Client: The target is the tRNA threonylcarbamoyladenosine biosynthesis protein TsaE: MTQVYRLEEADSMVQKILTLSKHNIFLFEGSMGVGKTTLIKSFCKHLSVIDTVSSPTFSLVNEYKNTSHESIFHFDCYRLDSEEEAFDFGAEEYLDSGSVCLIEWPDKIQSLLPEMVHSIQLDYINQNTRKIKFD

The starting antibody Fv, with heavy (HC) and light (LC) chains each numbered sequentially, is: VH: EVQLVQSGAEVKKPGASVKVSCKASGYDLEYDLMHWVRQAPGQGLEWIGYILLVFDDTTYRRKFQGRVTMTADTSTSTVYMELSSLRSEDTAVYYCARIDILEEEPKIDYWGQGTLVTVSS VL: DVQVTQSPSSLSASVGDRVTITCRSSQSIEDDDGYNMFSWYLHKPGKAPQLLIYEATKRASGVPDRFSGSGSGTDFTLTISSLQPEDFATYYCQQDYEDSYTFGQGTKVEIK

Folding the sequences together gives this model.
């Protein structure tokens, strides 16, 4: 699926993606500042996350809880120096958990990713408009 | 086959307006980003602005802000550029040029044939 | 405002010559991903412009291998490795930076 959306319509785009999704692991690709974290906040909202959502600052992964006490894992791989660092942190345990995983900068851990994932590519169109490709 | 066919040449007096059309055929223009570019005699190419058809969003070069309006009529697959308060320096060939924003590597892939607008007193 | 200065304004060349045209932007146009949204066009009188190079280095569909683009940041070059009779035209560079599209003034390539 490839579509164009205005940033103010991010919530309706996320609702559509969640309706079409078949897997729990979502990879977010796109340049810095394109809106990956903003889109992830909308995912967490639709998943009924009760925690404050922000990019991980000092760890690879933030864990959030939803209203049903289910875990949602938010990865930000931007600062990884190598896949070995993610492996040593135990990234595979989160990826194999069956919980929803929302992963920024997934190329940093490409070899650790399972086969059954969704890919989300964001591209800039103009100040208020993005192109999204969902697989 | 994708084609962009523009309206015919126009002669206008200073202070008038001109509306140039650009009709798309061979595809649906919904996801077009349509640029307008002009070339005055003896000059280079000058970008005027664009319309992003899916949201009817326009962006105009500052020089033209307040004088240019770009619109689309999806029922006729036609994009329009209207330039008002014409001056002699607006004499130029006006081109439409499209980008399909859904392509993997978006770029200008098709141009209209150009429309000569002559502004003379 | 980002300015683009193209040089030379004109040149004379023979079939088979190597031709180099340069453009310089007043500031870097490299985006956050390292892409340079910079294009080259060929324009002949009475015809619409034709895209040659996009993203600084990529040839458009159907453009012969003799055309190549290079450069990044502020300095960009179009090279024609062996000029052909159909290549006598005016060439324009064009940058796309932060919703601003700017063309160079053009380089007229004339037969010697």
């Amino acid at each position: 699926m490839t579509q164009v959306y205005r940033l103010e319509e991010a919530d309706s785009m996320v609702q559509k993606i969640l309706t079409l999704s078949k897997h729990n692991i979502f990879l977010f690709e796109g340049s810095m500042g394109v809106g990956k974290t903003t889109l992830i906040k909308s995912f967490c909202k639709h998943l009924s996350v009760i925690d404050t959502v922000s990019s991980p600052t000092f760890s690879l992964v933030n864990e959030y809880k939803n209203t049903s006490h289910e875990s949602i894992f938010h990865f930000d791989c931007y600062r990884l120096d190598s896949e070995e660092e993610a492996f040593d942190f135990g990234a595979e345990e989160y990826l194999d958990s069956g919980s929803v995983c929302l992963i920024e900068w997934p190329d940093k851990i490409q070899s650790l990713l399972p086969e059954m994932v969704h890919s989300i590519q964001l591209d800039y169109i103009n100040q208020n408009t993005r192109k999204i490709k969902f697989d | 086959e994708v084609q962009l066919v523009q309206s015919g040449a126009e002669v206008k007096k200073p202070g008038a307006s001109v509306k140039v059309s650009c009709k798309a055929s061979g595809y649906d223009l919904e996801y077009d980003l349509m640029h307008w570019v002009r070339q005055a005699p003896g000059q280079g190419l000058e970008w005027i602005g664009y319309i992003l058809l899916v949201f009817d969003d326009t962006t105009y070069r500052r020089k033209f802000q307040g004088r240019v309006t770009m619109t689309a009529d999806t029922s006729t697959s036609t994009v329009y550029m209207e330039l008002s308060s014409l001056r002699s320096e607006d004499t130029a060939v006006y081109y439409c040029a499209r980008i399909d924003i859904l392509e993997e590597e978006p770029k200008i892939d098709y141009w209209g044939q150009g429309t000569l607008v002559t502004v003379s007193s | 405002d980002v300015q683009v200065t193209q040089s030379p304004s004109s040149l004379s060349a023979s079939v088979g010559d190597r031709v180099t045209i340069t453009c310089r932007s007043s500031q870097s146009i490299e985006d956050d991903d390292g892409y340079n949204m910079f294009s080259w066009y060929l324009h002949k009188p009475g015809k619409a412009p034709q895209l040659l190079i996009y993203e600084a280095t990529k040839r458009a569909s159907g453009v012969p291998d003799r055309f190549s683009g290079s450069g990044s940041g502020t300095d960009f070059t179009l090279t024609i490795s062996s000029l052909q009779p159909e290549d006598f035209a005016t060439y324009y560079c064009q940058q796309d930076y932060e919703d601003s599209y700017t063309f160079g003034q053009g380089t007229k390539v004339e037969i010697k």

Consultant: The structures and the effect of each mutation are inferred from computational predictions, not measured.

Client: The first variant is HC I101P/E103Y with LC D99Q. HC I101 rests against target V4 and I125, both HC residues make backbone hydrogen bonds with target K131, and LC D99 touches target N126. What happens?

Consultant: It is a far poorer predicted binder, with no reliable placement on TsaE. Proline restricts the backbone and lacks an amide hydrogen, so it may disturb the pairing with target K131, though the other mutations could contribute.

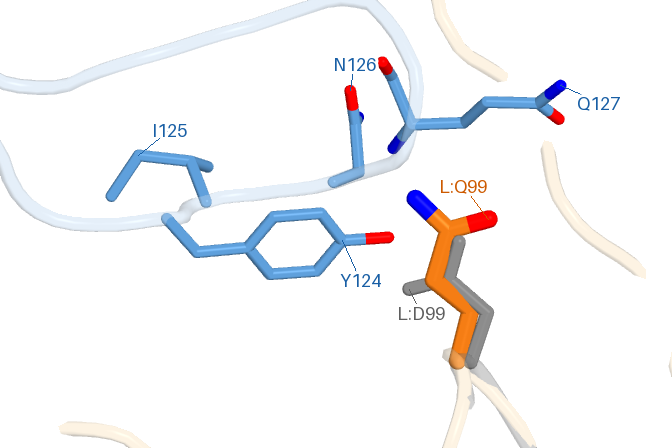
LC D99Q, with the old side chain gray, the new one orange, and target Y124, I125, N126 and Q127 blue. Each close-up shows one of several predicted models, with close polar atoms joined by dashes; the text counts only contacts that most of the models share.

Client: What about HC Y31M/F55L? HC Y31 touches target V4, while HC F55 lies against target V4, Y5, R6 and T129 and has a backbone hydrogen bond with that arginine.

Consultant: The pair is predicted to impair binding severely, and no dependable pose emerges. Both mutations remove aromatic rings, whose broad faces may cover these target strands better than aliphatic chains do.

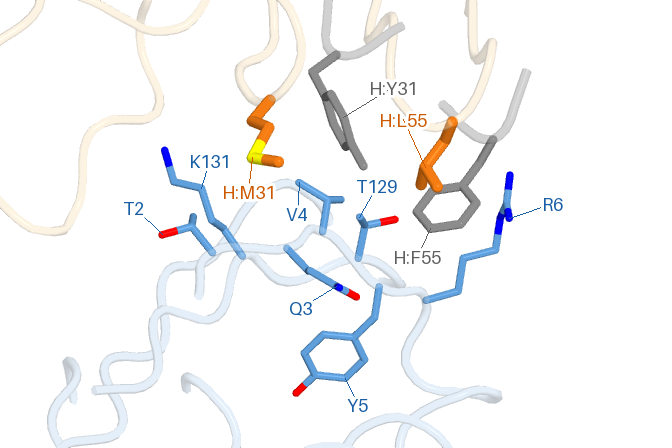
HC Y31M/F55L beside target V4, Y5, R6 and T129.

Client: And HC L52I/D57K? HC L52 contacts target I125 and T129, and HC D57 forms a salt bridge with target R6.

Consultant: This is a much poorer predicted binder, whose position is uncertain. Lysine would put a positive charge beside the arginine, a plausible cost, but I cannot separate that from isoleucine's different branching.

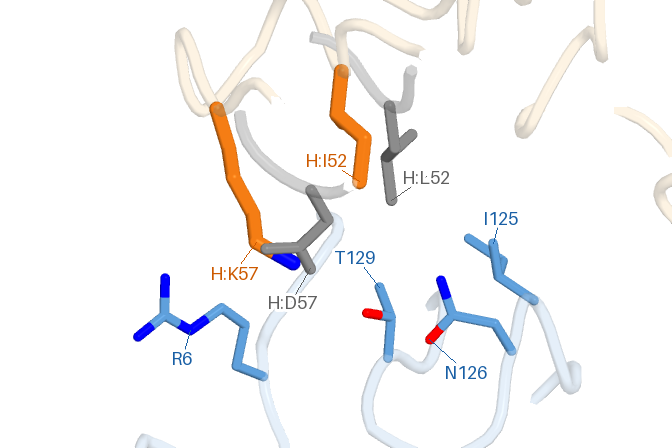
HC L52I/D57K with target R6, I125, N126 and T129.

Client: How does HC F55Q fare alone, replacing the ring that covers target V4, Y5, R6 and T129?

Consultant: It is predicted to impair binding greatly, leaving no trustworthy pose. Here the loss belongs to one position. Flexible, polar glutamine probably cannot reproduce the packing of phenylalanine in CDR-H2.

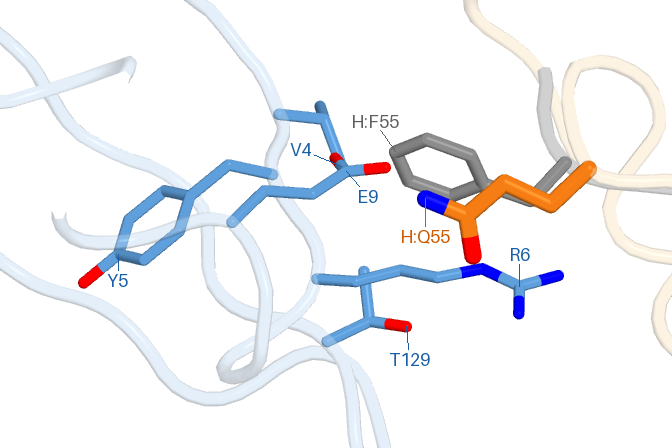
HC F55Q near target V4, Y5, R6, E9 and T129.

Client: HC F55L/I101L keeps both sites hydrophobic. The old residues share target V4, with HC F55 also reaching target R6 and HC I101 reaching target I125. What is the result?

Consultant: A far poorer predicted binder that cannot be placed reliably. Hydrophobicity alone seems insufficient, and shape probably matters at one or both sites.

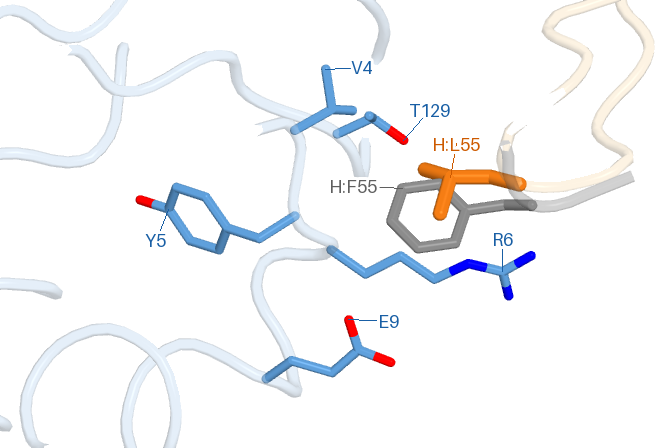
HC F55L against target V4, Y5, R6, E9 and T129.

Client: Next is HC I101Y/E103N with LC D33H. It changes both CDR-H3 residues that bond with target K131, and a CDR-L1 residue touching target S31.

Consultant: Together they are predicted to impair binding sharply. The pose is too uncertain to read contacts from. Tyrosine may be too bulky between target V4 and I125, but its effect is not isolated.

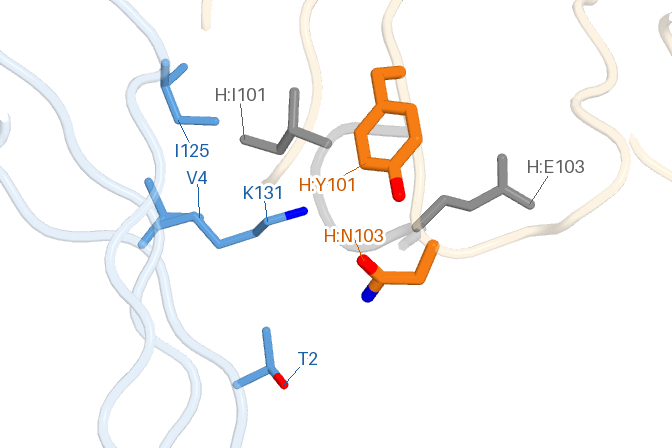
HC I101Y/E103N with target T2, V4, I125 and K131.

Client: What does LC Y35F do? That CDR-L1 tyrosine has no consistent contact with TsaE.

Consultant: Predicted binding is essentially unchanged. Phenylalanine makes no lasting contact either, so the hydroxyl seems unimportant in this pose. The starting sequence remains the best design so far.

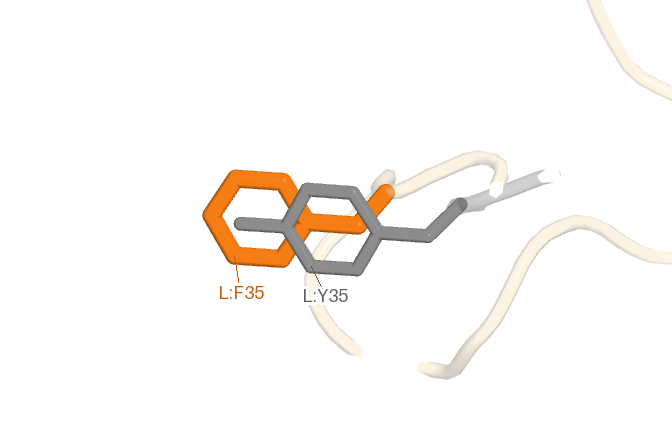
LC Y35F, with no target residue near enough to draw.

Client: And HC L52S/F55Q? Both old residues touch target T129, with the leucine also on target I125 and the ring on target V4, Y5 and R6.

Consultant: The variant is a much poorer predicted binder, without a credible pose. HC F55Q already causes a large loss alone, so this says little about the serine.

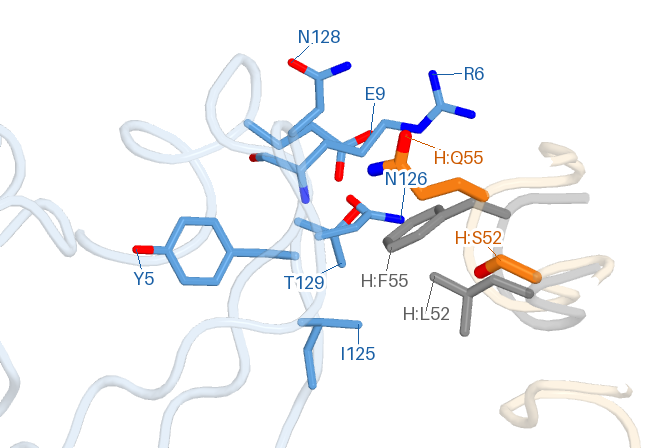
HC L52S/F55Q near target Y5, R6, I125 and T129.

Client: LC E30D shortens an acidic CDR-L1 side chain that does not steadily touch the target. Does it matter?

Consultant: It is predicted to improve binding, and gives the best design so far. The aspartate has no stable contact itself, but LC D32 gains a backbone-to-backbone hydrogen bond with target M32, and LC Y35 now meets target Y124. The loop may settle differently against TsaE, which would make the effect indirect.

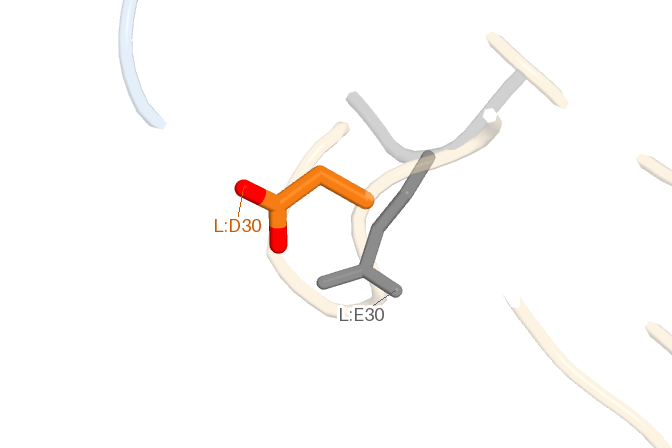
LC E30D, with no target residue within drawing range.

Client: Keeping that, what about HC D57P/E104M with LC D99F? HC D57 pairs with target R6, and HC E104 grazes target K131. LC D99 now touches target N126 and Q127, hydrogen bonding to the latter's backbone and to target Y124.

Consultant: That is a far poorer predicted binder, with no settled placement. These nonpolar side chains cannot supply the salt bridge or hydrogen bonds, and proline may also distort CDR-H2.

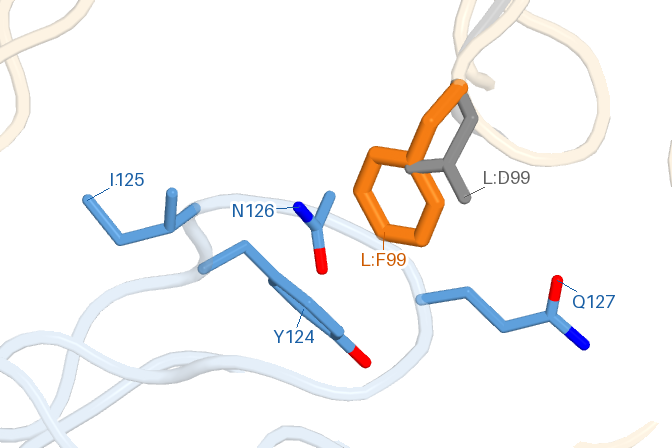
LC D99F beside target Y124, I125, N126 and Q127.

Client: What if the only mutation is HC D57Y, at the salt bridge with target R6?

Consultant: It is predicted to impair binding heavily, and the pose becomes unreliable. This suggests that a small, negative partner suits the arginine much better than a neutral ring.

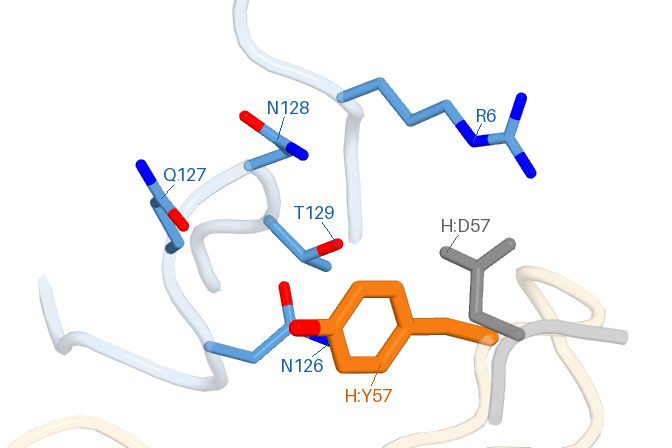
HC D57Y with target R6, N126, Q127, N128 and T129.

Client: Now consider HC P106L with LC Y35F/S100T. HC P106 brushes target K131, LC Y35 rests on target Y124, and LC S100 has no regular contact.

Consultant: This is a better predicted binder, and all three mutations join the best design so far. HC L106 reaches target I125, LC F35 stays on target Y124, and LC T100 still lacks a steady partner. Extra hydrophobic packing by the leucine is a plausible reason, although no variant tests it alone.

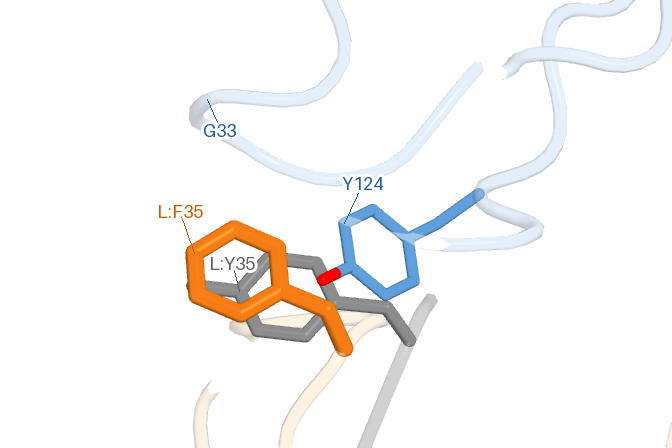
LC Y35F near target G33 and Y124.

Client: From there, how does HC D57W with LC G34I do? The aspartate pairs with target R6, and the glycine has no persistent contact.

Consultant: The combination is predicted to impair binding. The pose shifts, with HC W57 lying against target V4 and R6, and LC I34 skimming target residues including G33, V34 and Q127. The new packing apparently fails to offset the lost salt bridge, the lost glycine flexibility, or both.

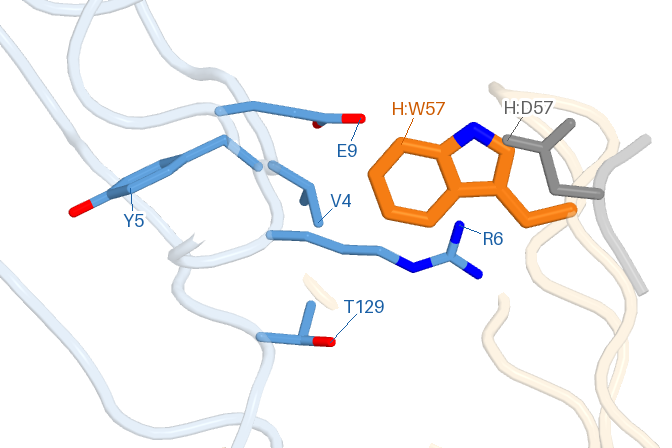
HC D57W beside target V4, Y5, R6, E9 and T129.

Client: And HC F55Y/L102W with LC D32P? HC F55 covers target V4, Y5, R6 and T129. HC L102 only grazes target V4 and K131, as LC D32 now does target S31, M32 and Y78.

Consultant: It is a poorer predicted binder. HC Y55 still touches target R6 and T129 and hydrogen bonds to target E9, but loses target V4, Y5 and the backbone bond. HC W102 lies on target T2, Q3 and V4, HC E104 gains a salt bridge with target K133, and LC P32 brushes target M32. The phenylalanine's fit may be worth more than these additions, though the other mutations could share the blame.

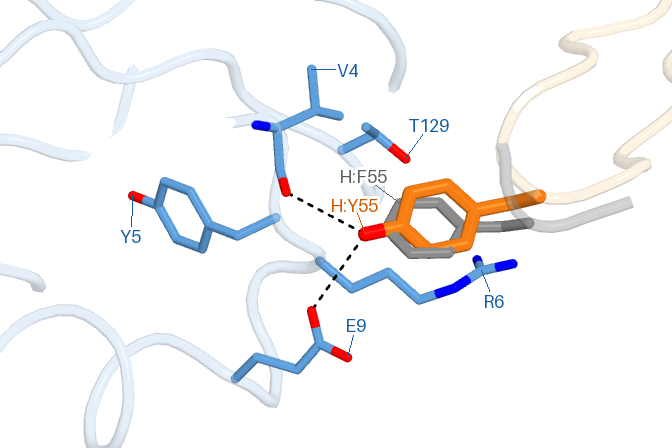
HC F55Y with target V4, Y5, R6, E9 and T129.

Client: What about HC Y50W? That CDR-H2 tyrosine hydrogen bonds to target N126.

Consultant: The mutation is predicted to impair binding. Tryptophan touches target N126 without that bond, and HC D57 bonds to the asparagine instead. The tyrosine hydroxyl probably suits this polar residue better than a larger ring does.

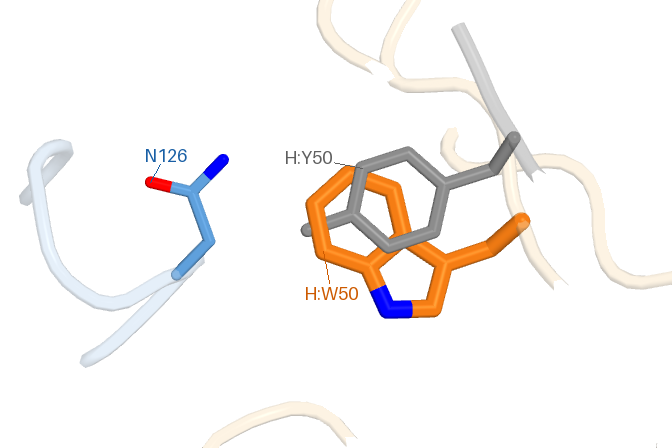
HC Y50W next to target N126.

Client: How about HC L102M with LC A56I? The leucine lightly touches target V4 and K131, while the alanine, in CDR-L2, has no stable contact.

Consultant: They are predicted to improve binding, and both enter the best design so far. HC M102 rests on target T2, while LC I56 finds no steady partner. LC F35 gains contact with target N126, but HC Y31 loses its packing against target V4, and LC D99 its hydrogen bond to target Y124. Methionine's flexible reach may help, though these mixed changes do not clearly explain the gain.

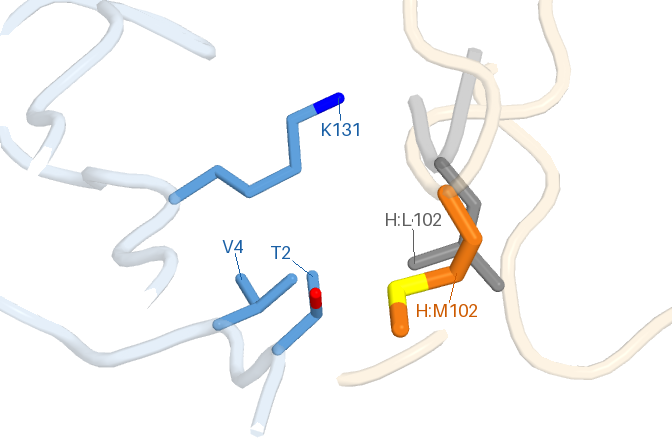
HC L102M beside target T2, V4 and K131.

Client: What happens with HC L33Y/F55Y and LC D32Y? HC L33 skims target I125, HC F55 still covers target V4, Y5, R6 and T129, and LC D32 brushes target S31, M32 and Y78.

Consultant: This variant is a far poorer predicted binder, with no dependable pose. Every mutation adds bulk, so crowding is possible, but no single tyrosine can be blamed.

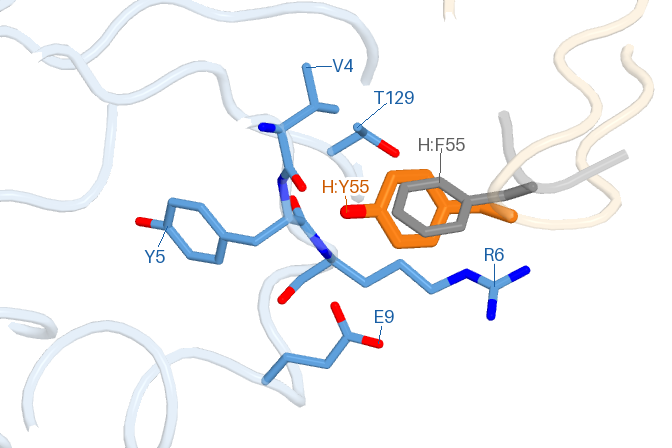
HC F55Y near target V4, Y5, R6, E9 and T129.

Client: Which design is best overall?

Consultant: The one carrying HC L102M/P106L and LC E30D/Y35F/A56I/S100T. It is a far better predicted binder than the start, and its modelled interface is moderately confident. Its sequence is: VH: EVQLVQSGAEVKKPGASVKVSCKASGYDLEYDLMHWVRQAPGQGLEWIGYILLVFDDTTYRRKFQGRVTMTADTSTSTVYMELSSLRSEDTAVYYCARIDIMEEELKIDYWGQGTLVTVSS VL: DVQVTQSPSSLSASVGDRVTITCRSSQSIDDDDGFNMFSWYLHKPGKAPQLLIYEITKRASGVPDRFSGSGSGTDFTLTISSLQPEDFATYYCQQDYEDTYTFGQGTKVEIK

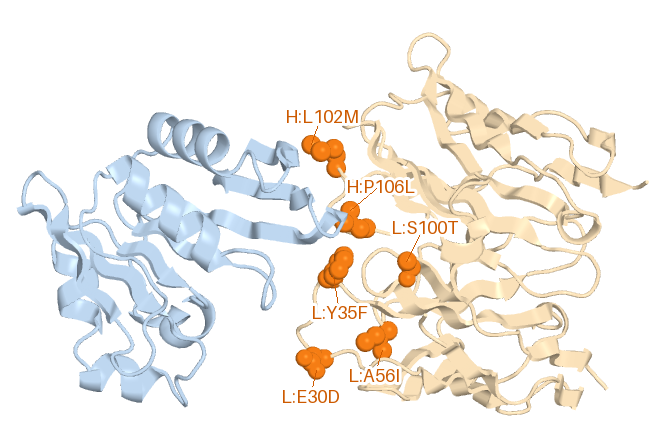
The final complex, with TsaE pale blue, the antibody pale orange, and side chains that differ from the start as orange spheres.

Client: So what does TsaE want from a binder?

Consultant: The predictions favor well-fitted hydrophobic side chains on its strands: HC F55 over target V4, Y5, R6 and T129, with HC L52 and I101 around target I125. They also favor acidic HC D57 opposite target R6, and the hydroxyl of HC Y50 at target N126. HC I101 and E103 supply backbone bonds with target K131, and LC D99 bonds to target Q127. The evidence is clearest for HC Y50, F55 and D57, each of which is mutated alone.

The predicted gains come at the edges, from the shorter LC D30 and from combinations placing nonpolar HC M102, HC L106 and LC F35 beside the core. The predictions argue against replacing HC F55, removing the charge at HC D57, enlarging HC Y50, or accepting new contacts at the cost of central ones.